Researcher: The target is the phosphocarrier protein HPr from Sporomusaceae: MELNLEIQNRAGLHARPAAMFSQKSNAFKSNIMIYKDGKSANAKSIISVMGLGVKKGDILLVKIDGSDAAEAGTALQKIVDEKFGEE

The starting antibody Fv, with heavy (HC) and light (LC) chains each numbered sequentially, is: VH: EVQLVQSGAEVKKPGASVKVSCKASGYTFTDYYIHWVRQAPGQGLEWIGGIYPGSGNTKYRQKFQGRVTMTADTSTSTVYMELSSLRSEDTAVYYCAREGGEDDSGYFDFYFGVWGQGTLVTVSS VL: DVQVTQSPSSLSASVGDRVTITCRSSQSLPPGILKLLLSWYLHKPGKAPQLLIYEASNRASGVPDRFSGSGSGTDFTLTISSLQPEDFATYYCMQNLLLPVTFGQGTKVEIK

This is the structural model for those sequences.
């Protein structure tokens, strides 16, 4: 399963948003990889997610493989759409 | 009010199993990790593992892998921790804890803001 | 695994004393991340652990302002500015950055 997530919150995937993205990803059994500008990260690793340098306006390609991939995709889309509870 | 209420004390013999329950109320049960933490006499706090009731996904500390099973029953908002092949060193108070503060914000946090009252499990011959 | 090590293991102090407990992470982590993941707990015999400080420096609801947390990099502190009789307990730091979740060994604070 693949989806594109446009990052809309001011902080992007830094600090708390990165932690929330990683923790949500860890709630699912699926393998979840994210991609930006030819770089990849395991979505379940907060350090790797931070390492991508994702900013407001960036589009992430998310690849999800596993039995709960649809649920994982829905959950990740939701927290991104809600801007991680931030401005 | 967010609450976690655990089952009562247990006395077991070595080699048996114990299943401790943790009933959640006052929040969206499926939106938060529940963790299990124990304290043996004279010892510090030790994380055992956690479960996300929304997916049933579990993570266990390696030393408990193969002996611990965590499950969630969404119809009763209850998490269970079963520990098998009990030894005397498993004598401890077992706590469940929810991630986040004492609210239902739905956001993930990395601290344990709500705790169950604890369940004493005694393993003796 | 990321380990957190507390110091001291125990201390004795009088009511009114300033008490400082340290917690050191085994890994150097980005400052903006580690402080989100470090928390402090109070634990008394026969009671559940109680969250005192979250995100390294934020007091949990209902926690008196004599408790404060600080730190950066790998070094974090819990300070009790004026020790009260009800503060004798064991204190734990915890990190939940990388699994497994790890607690410090605990610091027992005894009132003289």
């Amino acid at each position: 399963m693949e989806l594109n997530l446009e990052i809309q919150n001011r902080a992007g995937l830094h600090a708390r948003p990165a932690a929330m993205f990683s923790q949500k990803s860890n709630a699912f059994k699926s393998n979840i990889m994210i991609y930006k500008d030819g770089k990849s990260a395991n979505a379940k690793s907060i350090i790797s997610v931070m390492g991508l340098g994702v900013k407001k306006g960036d589009i992430l390609l998310v690849k999800i493989d596993g039995s709960d991939a649809a649920e994982a995709g829905t959950a990740l889309q939701k927290i991104v759409d809600e801007k991680f509870g931030e401005e | 009010e967010v609450q976690l209420v655990q089952s009562g004390a247990e006395v077991k013999k070595p080699g048996a199993s114990v299943k401790v329950s943790c009933k959640a109320s006052g929040y969206t049960f499926t939106d938060y990790y529940i963790h299990w933490v124990r304290q043996a006499p004279g010892q510090g706090l030790e994380w055992i593992g956690g479960i996300y009731p929304g997916s049933g996904n579990t993570k266990y500390r390696q030393k408990f892998q193969g002996r611990v099973t965590m499950t969630a029953d969404t119809s009763t908002s209850t998490v269970y921790m079963e520990l098998s092949s009990l030894r005397s060193e498993d004598t401890a108070v077992y706590y469940c804890a929810r991630e986040g503060g004492e609210d239902d914000s739905g956001y993930f946090d990395f601290y344990f803001g709500v705790w169950g009252q604890g369940t004493l499990v005694t393993v003796s011959s | 695994d990321v380990q957190v090590t507390q110091s001291p293991s125990s201390l004795s102090a009088s009511v009114g004393d300033r008490v400082t407990i340290t917690c050191r992470s085994s890994q150097s982590l980005p400052p903006g991340i580690l402080k989100l993941l470090l928390s402090w707990y109070l634990h008394k015999p026969g009671k559940a652990p109680q969250l005192l400080i979250y995100e390294a420096s934020n007091r949990a609801s209902g926690v008196p302002d004599r408790f404060s947390g600080s730190g950066s990099g790998t070094d974090f502190t819990l300070t009790i500015s004026s020790l009260q009789p009800e503060d004798f307990a064991t204190y734990y730091c915890m990190q939940n950055l990388l699994l497994p979740v790890t607690f410090g060994q605990g610091t027992k604070v005894e009132i003289k």

Modeller: All structures and outcomes here are computed, so statements about binding describe predicted interface quality, with no experiment behind them.

Researcher: What happens with HC Tyr33His in CDR-H1 and LC Leu36Trp in CDR-L1?

Modeller: The pair ranks lower than the start, which remains the working design. Neither version has a reliable placement on the target, so contacts cannot explain the result.

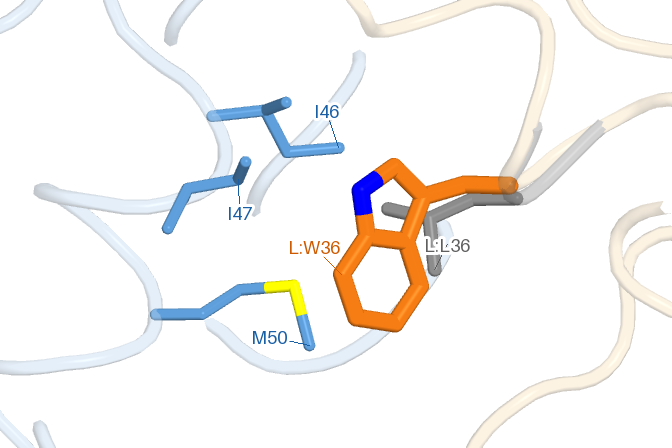
LC Leu36Trp near target Ile46, Ile47 and Met50, with the old binder overlaid on the new pose, the old side chain gray, the new orange and target residues blue. Here and below, any dashes link polar atoms that lie close in one sampled model; the text follows the consensus of the predictions, so the two can differ.

Researcher: And HC Asn57Gln in CDR-H2 with HC Phe110Met in CDR-H3?

Modeller: Predicted binding is weaker. An amide side chain lengthens and a ring becomes a flexible chain, but the pose stays uncertain.

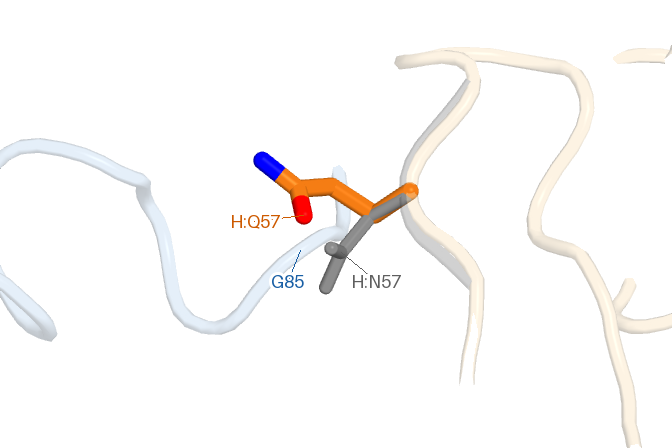
HC Asn57Gln near target Gly85, with the old binder overlaid on the new pose.

Researcher: Suppose HC Phe110Met comes with HC Tyr52His in CDR-H2 and LC Ile33Thr in CDR-L1.

Modeller: That also ranks lower. Each change trims nonpolar bulk, though without a dependable pose the cause is unclear.

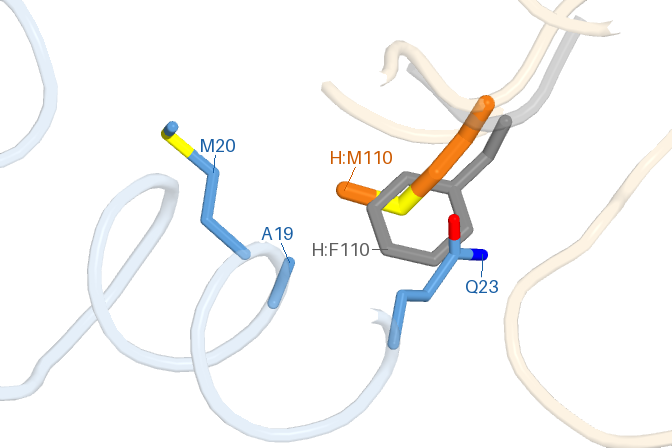
HC Phe110Met beside target Ala19, Met20 and Gln23.

Researcher: What about HC Tyr52Arg, plus HC Glu99Ser in CDR-H3 and LC Gly32Asn in CDR-L1?

Modeller: This set is predicted to diminish binding. It shifts the loops toward positive charge without settling where they sit, so the start stays.

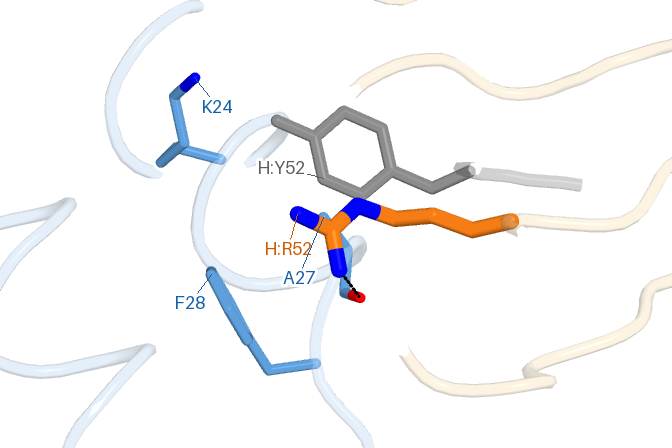
HC Tyr52Arg beside target Lys24, Ala27 and Phe28.

Researcher: How does HC Tyr33Thr fare with LC Glu55Tyr in CDR-L2?

Modeller: It ranks lower than the start. Again, the placement is too uncertain to assign contacts.

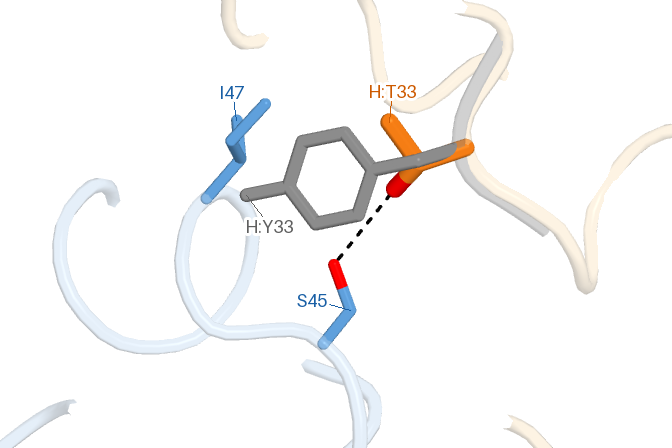
HC Tyr33Thr near target Ser45 and Ile47, with the old binder overlaid on the new pose.

Researcher: And HC Tyr33Trp?

Modeller: Predicted binding is far stronger, and this becomes the working design. The complex now has a well-defined pose, with the tryptophan against target Ala27. Alanine's small side chain lets a flat ring come close, and the broad indole plausibly covers that patch better than tyrosine. Histidine and threonine offer less surface, although their trials include other changes.

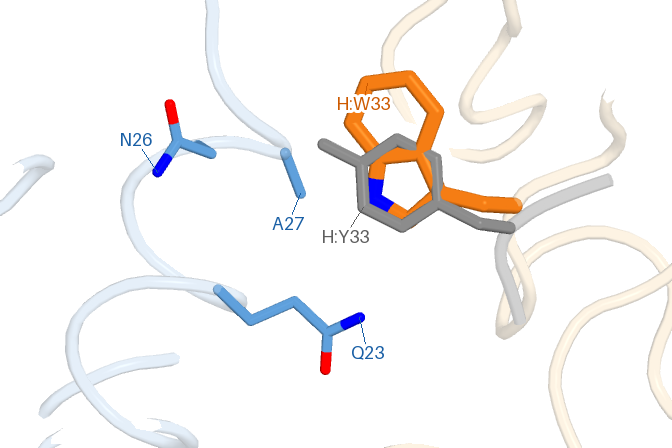
HC Tyr33Trp beside target Gln23, Asn26 and Ala27.

Researcher: From there, what do HC Ser55Asn in CDR-H2, LC Leu36Phe and LC Leu97Phe in CDR-L3 do?

Modeller: They rank far lower and are dropped. In the working design, HC Ser55 hydrogen-bonds to the backbone of target Ala27, while LC Leu36 and Leu97 rest against target Arg16 and Ile46, respectively. With the replacements, the pose becomes uncertain again. All are larger, so crowding is possible, but none can be singled out.

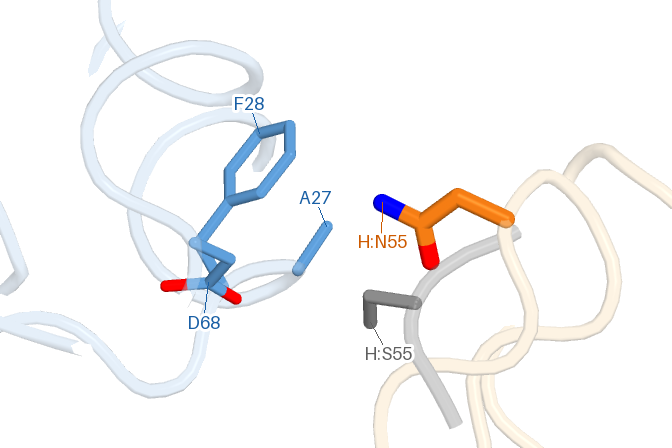
HC Ser55Asn beside target Ala27, Phe28 and Asp68.

Researcher: What about LC Leu98Glu and LC Pro100Leu, both in CDR-L3?

Modeller: The pair ranks higher and is carried forward. LC Leu98 has no consistent partner, whereas glutamate lies against target Ser45 and Ile46 and hydrogen-bonds to the latter's backbone. A carboxylate suits an exposed backbone NH. LC position 100 makes no lasting contact either way, but removing proline could reshape the loop, so either change may contribute.

Elsewhere, HC Ser55 meets target Phe28, HC Lys59 hydrogen-bonds to target Asn26, and LC Leu99 reaches target Gln23. HC Asp109 loses its salt bridge to target Arg16, and LC Leu97 leaves target Ile46.

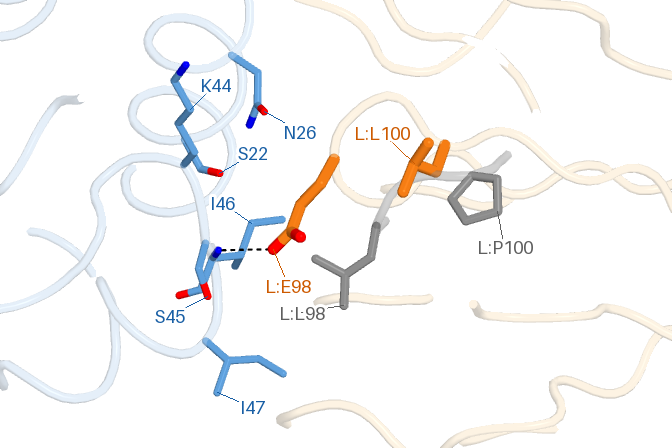
LC Leu98Glu and Pro100Leu with target Ser22, Asn26, Lys44, Ser45, Ile46 and Ile47.

Researcher: How do HC Phe110His, LC Ile33Glu and, in CDR-L3, LC Asn96Gln compare?

Modeller: Predicted binding is weaker, so none is kept. The histidine and glutamine each gain a hydrogen bond to target Gln23. However, LC Ile33 covers target Ala15, Ile46 and Met50, and glutamate retains only Met50. The hydrogen bond from HC Lys59 to target Asn26 also goes. Placing a charge on a nonpolar patch may cost more than the new bonds repay.

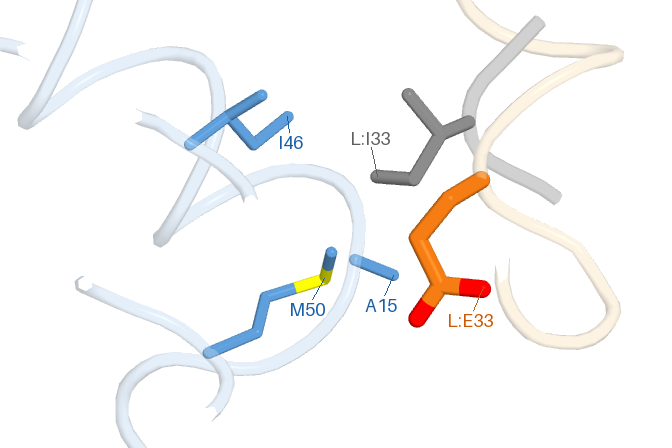
LC Ile33Glu beside target Ala15, Ile46 and Met50.

Researcher: And HC Phe110His with HC Glu99Leu and LC Gly32Glu?

Modeller: This combination is predicted to boost binding and becomes the working design. LC Glu32 reaches target Ala15, where glycine has no stable contact, and LC Leu29 picks up target Ile47. HC Leu99 only grazes target Gln23, giving up glutamate's hydrogen bond, while HC His110 keeps the ring's packing against target Ala19 and Gln23. Since histidine appears in both a lower- and a higher-ranking set, its own effect is unresolved.

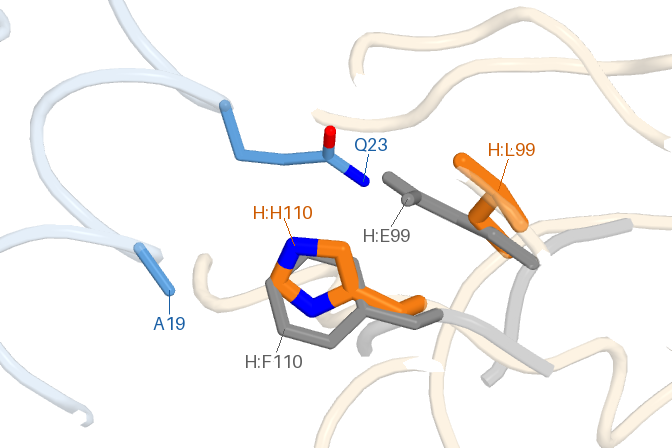
HC Phe110His and Glu99Leu beside target Ala19 and Gln23.

Researcher: What follows from LC Glu32Gln and LC Ile33Phe?

Modeller: The variant ranks lower and is set aside. Glutamate sits against target Ala15, whereas glutamine only brushes it and target Met50. Phenylalanine keeps isoleucine's partners, target Ala15, Ile46 and Met50. Looser contact or a poorer fit of the ring could be responsible.

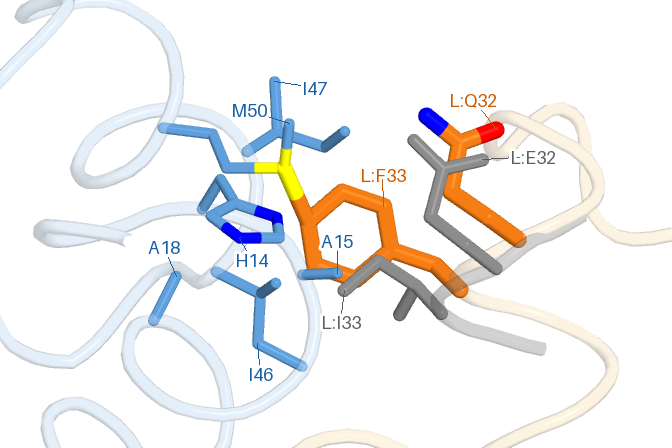
LC Ile33Phe and Glu32Gln with target His14, Ala15, Ala18, Ile46, Ile47 and Met50.

Researcher: Consider HC Phe108Asn and HC His110Phe in CDR-H3, with LC Pro30Tyr in CDR-L1.

Modeller: Predicted binding is stronger, and all three join the working design. LC Tyr30 lies against target Met50, replacing proline's contact with target Ile47; aromatic rings often pair well with methionine. HC position 108 still just skims target Gln23, and HC Phe110 keeps histidine's partners. Nearby, HC Tyr107 gains a hydrogen bond to the backbone of target Gly85, and HC Asp109 regains its salt bridge with target Arg16. Part of the benefit may therefore come from how CDR-H3 settles.

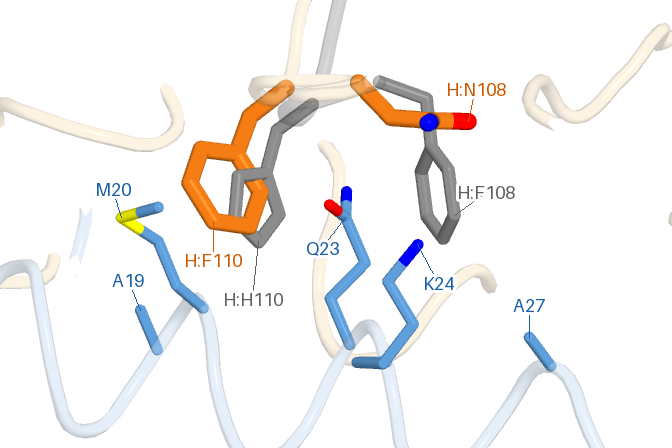
HC His110Phe and Phe108Asn with target Ala19, Met20, Gln23, Lys24 and Ala27.

Researcher: In that same loop, what about HC Tyr107Phe and HC Asp109Thr?

Modeller: Together they are predicted to diminish binding, so neither stays. Phenylalanine preserves the packing against target Met20, Phe84 and Gly85 and extends it to Ile79 and Glu82. Lacking a hydroxyl, it loses the hydrogen bonds to target Glu82 and the Gly85 backbone. Threonine keeps the backbone hydrogen bond to target Gln23 but cannot form the salt bridge to target Arg16. The extra packing apparently fails to offset these polar losses.

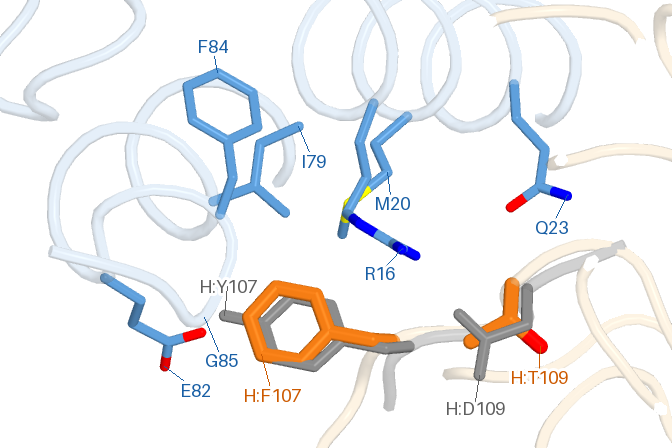
HC Tyr107Phe and Asp109Thr with target Arg16, Met20, Gln23, Ile79, Glu82, Phe84 and Gly85.

Researcher: And HC Phe110Leu alone?

Modeller: It ranks far lower, so phenylalanine stays. Leucine still meets target Gln23 but no longer reaches target Ala19, and a new backbone hydrogen bond from HC Asn108 to target Gln23 does not rescue it. This isolated change suggests that the helix surface needs a ring's reach and flatness, which leucine lacks.

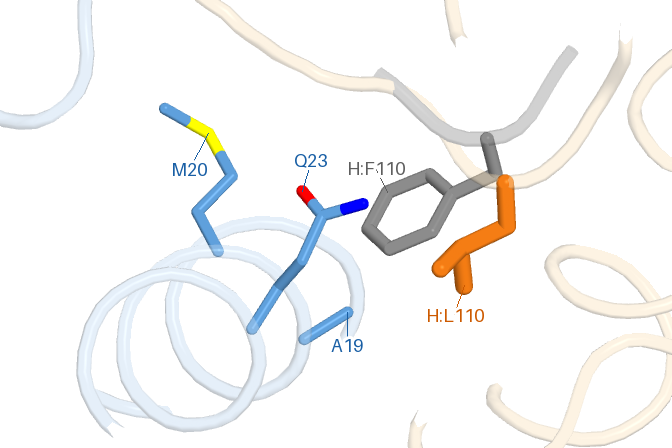
HC Phe110Leu beside target Ala19, Met20 and Gln23.

Researcher: How about HC Tyr52Ser, HC Asp109Phe and LC Glu55Trp?

Modeller: Predicted binding is far weaker, and the working design stands. Both acidic residues lose their salt bridges to target Arg16. Instead, HC Phe109 lies against target Met20 and LC Trp55 against the arginine. HC Ser52 keeps contact with target Ala27 but loses tyrosine's hydrogen bond to target Lys24. Depriving the arginine of its countercharges is a likely contributor, though this trial does not isolate it.

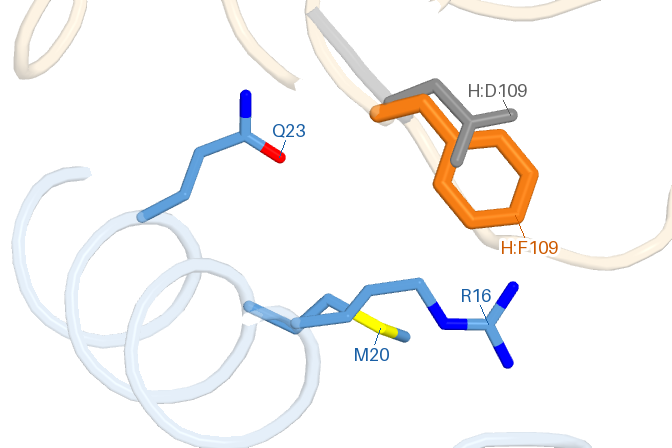
HC Asp109Phe beside target Arg16, Met20 and Gln23.

Researcher: What do HC Leu99Phe and LC Glu98Arg give?

Modeller: A lower-ranking variant, which is not kept. HC position 99 remains at the fringe of target Gln23. Arginine gives up glutamate's packing at target Ser45 and Ile46 and the backbone hydrogen bond, only grazing target Lys44 and Ile47. Its side chain donates hydrogen bonds, probably a poor match where glutamate accepts one.

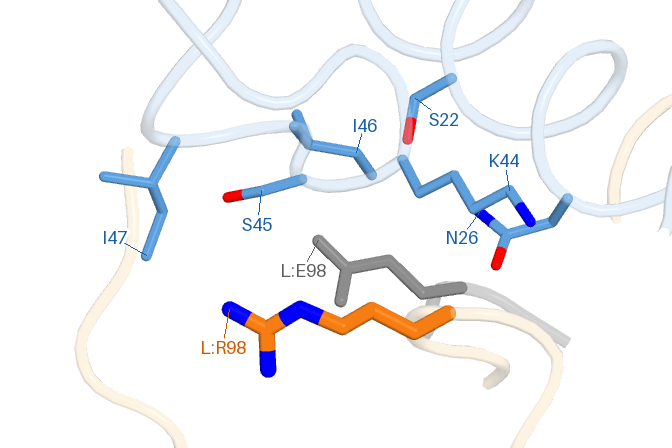
LC Glu98Arg with target Ser22, Asn26, Lys44, Ser45, Ile46 and Ile47.

Researcher: And HC Gly106Pro with HC Asp109Thr, both in CDR-H3?

Modeller: The pair ranks lower than the working design. Threonine again forfeits the salt bridge to target Arg16, although the HC Asn108 backbone now bonds to that residue. Proline trades glycine's faint contact with target Lys24 for one with target Gln23, and HC Tyr107 loses its hold on target Gly85. A stiffer loop, the missing charge or both could explain this.

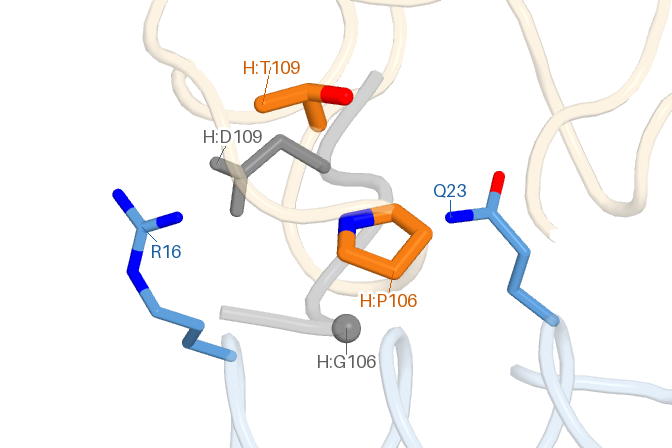
HC Asp109Thr and Gly106Pro beside target Arg16 and Gln23.

Researcher: Which design ranks highest overall?

Modeller: The one carrying HC Tyr33Trp, Glu99Leu and Phe108Asn with LC Pro30Tyr, Gly32Glu, Leu98Glu and Pro100Leu. It ranks far higher than the start and has a confidently predicted interface. Its sequence is: VH: EVQLVQSGAEVKKPGASVKVSCKASGYTFTDYWIHWVRQAPGQGLEWIGGIYPGSGNTKYRQKFQGRVTMTADTSTSTVYMELSSLRSEDTAVYYCARLGGEDDSGYNDFYFGVWGQGTLVTVSS VL: DVQVTQSPSSLSASVGDRVTITCRSSQSLYPEILKLLLSWYLHKPGKAPQLLIYEASNRASGVPDRFSGSGSGTDFTLTISSLQPEDFATYYCMQNLELLVTFGQGTKVEIK

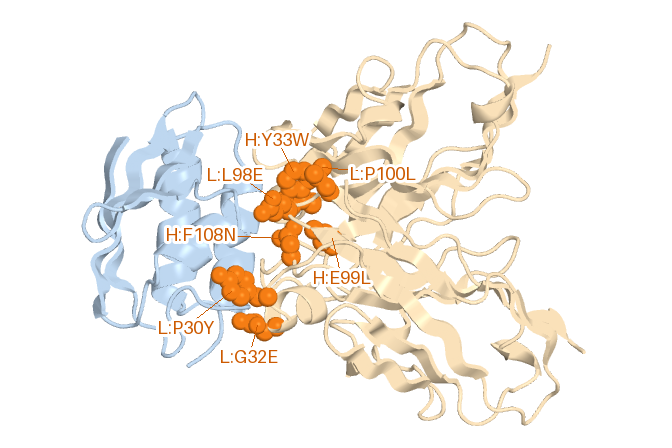
The whole final complex, with the target pale blue, the binder pale orange and side chains that differ from the start as orange spheres.

Researcher: What does this target want from a binder?

Modeller: The predictions favor aromatic rings over the target's helical alanines: HC Trp33 on Ala27 and HC Phe110 on Ala19. These have the clearest support, since single changes test each.

The other preferences rest on combined changes and modelled contacts. They favor acidic HC Asp109 and LC Glu55 around target Arg16, and an acceptor such as LC Glu98 at the backbone of target Ile46. HC Tyr107 supplies both a ring and a hydroxyl near target Glu82 and Gly85. HC Tyr52, Ser55, Asn57 and Lys59 provide hydrogen bonds along target Lys24 to Phe28. LC Leu29, Tyr30 and Ile33 give nonpolar cover to target Ile47, Met50 and Ile46, with LC Glu32 against target Ala15.

The predictions argue against leucine at HC 110 and, less directly, against removing the acids around target Arg16, placing a charge at LC 33, reversing the charge at LC 98, or enlarging HC 55, LC 36 and LC 97 together.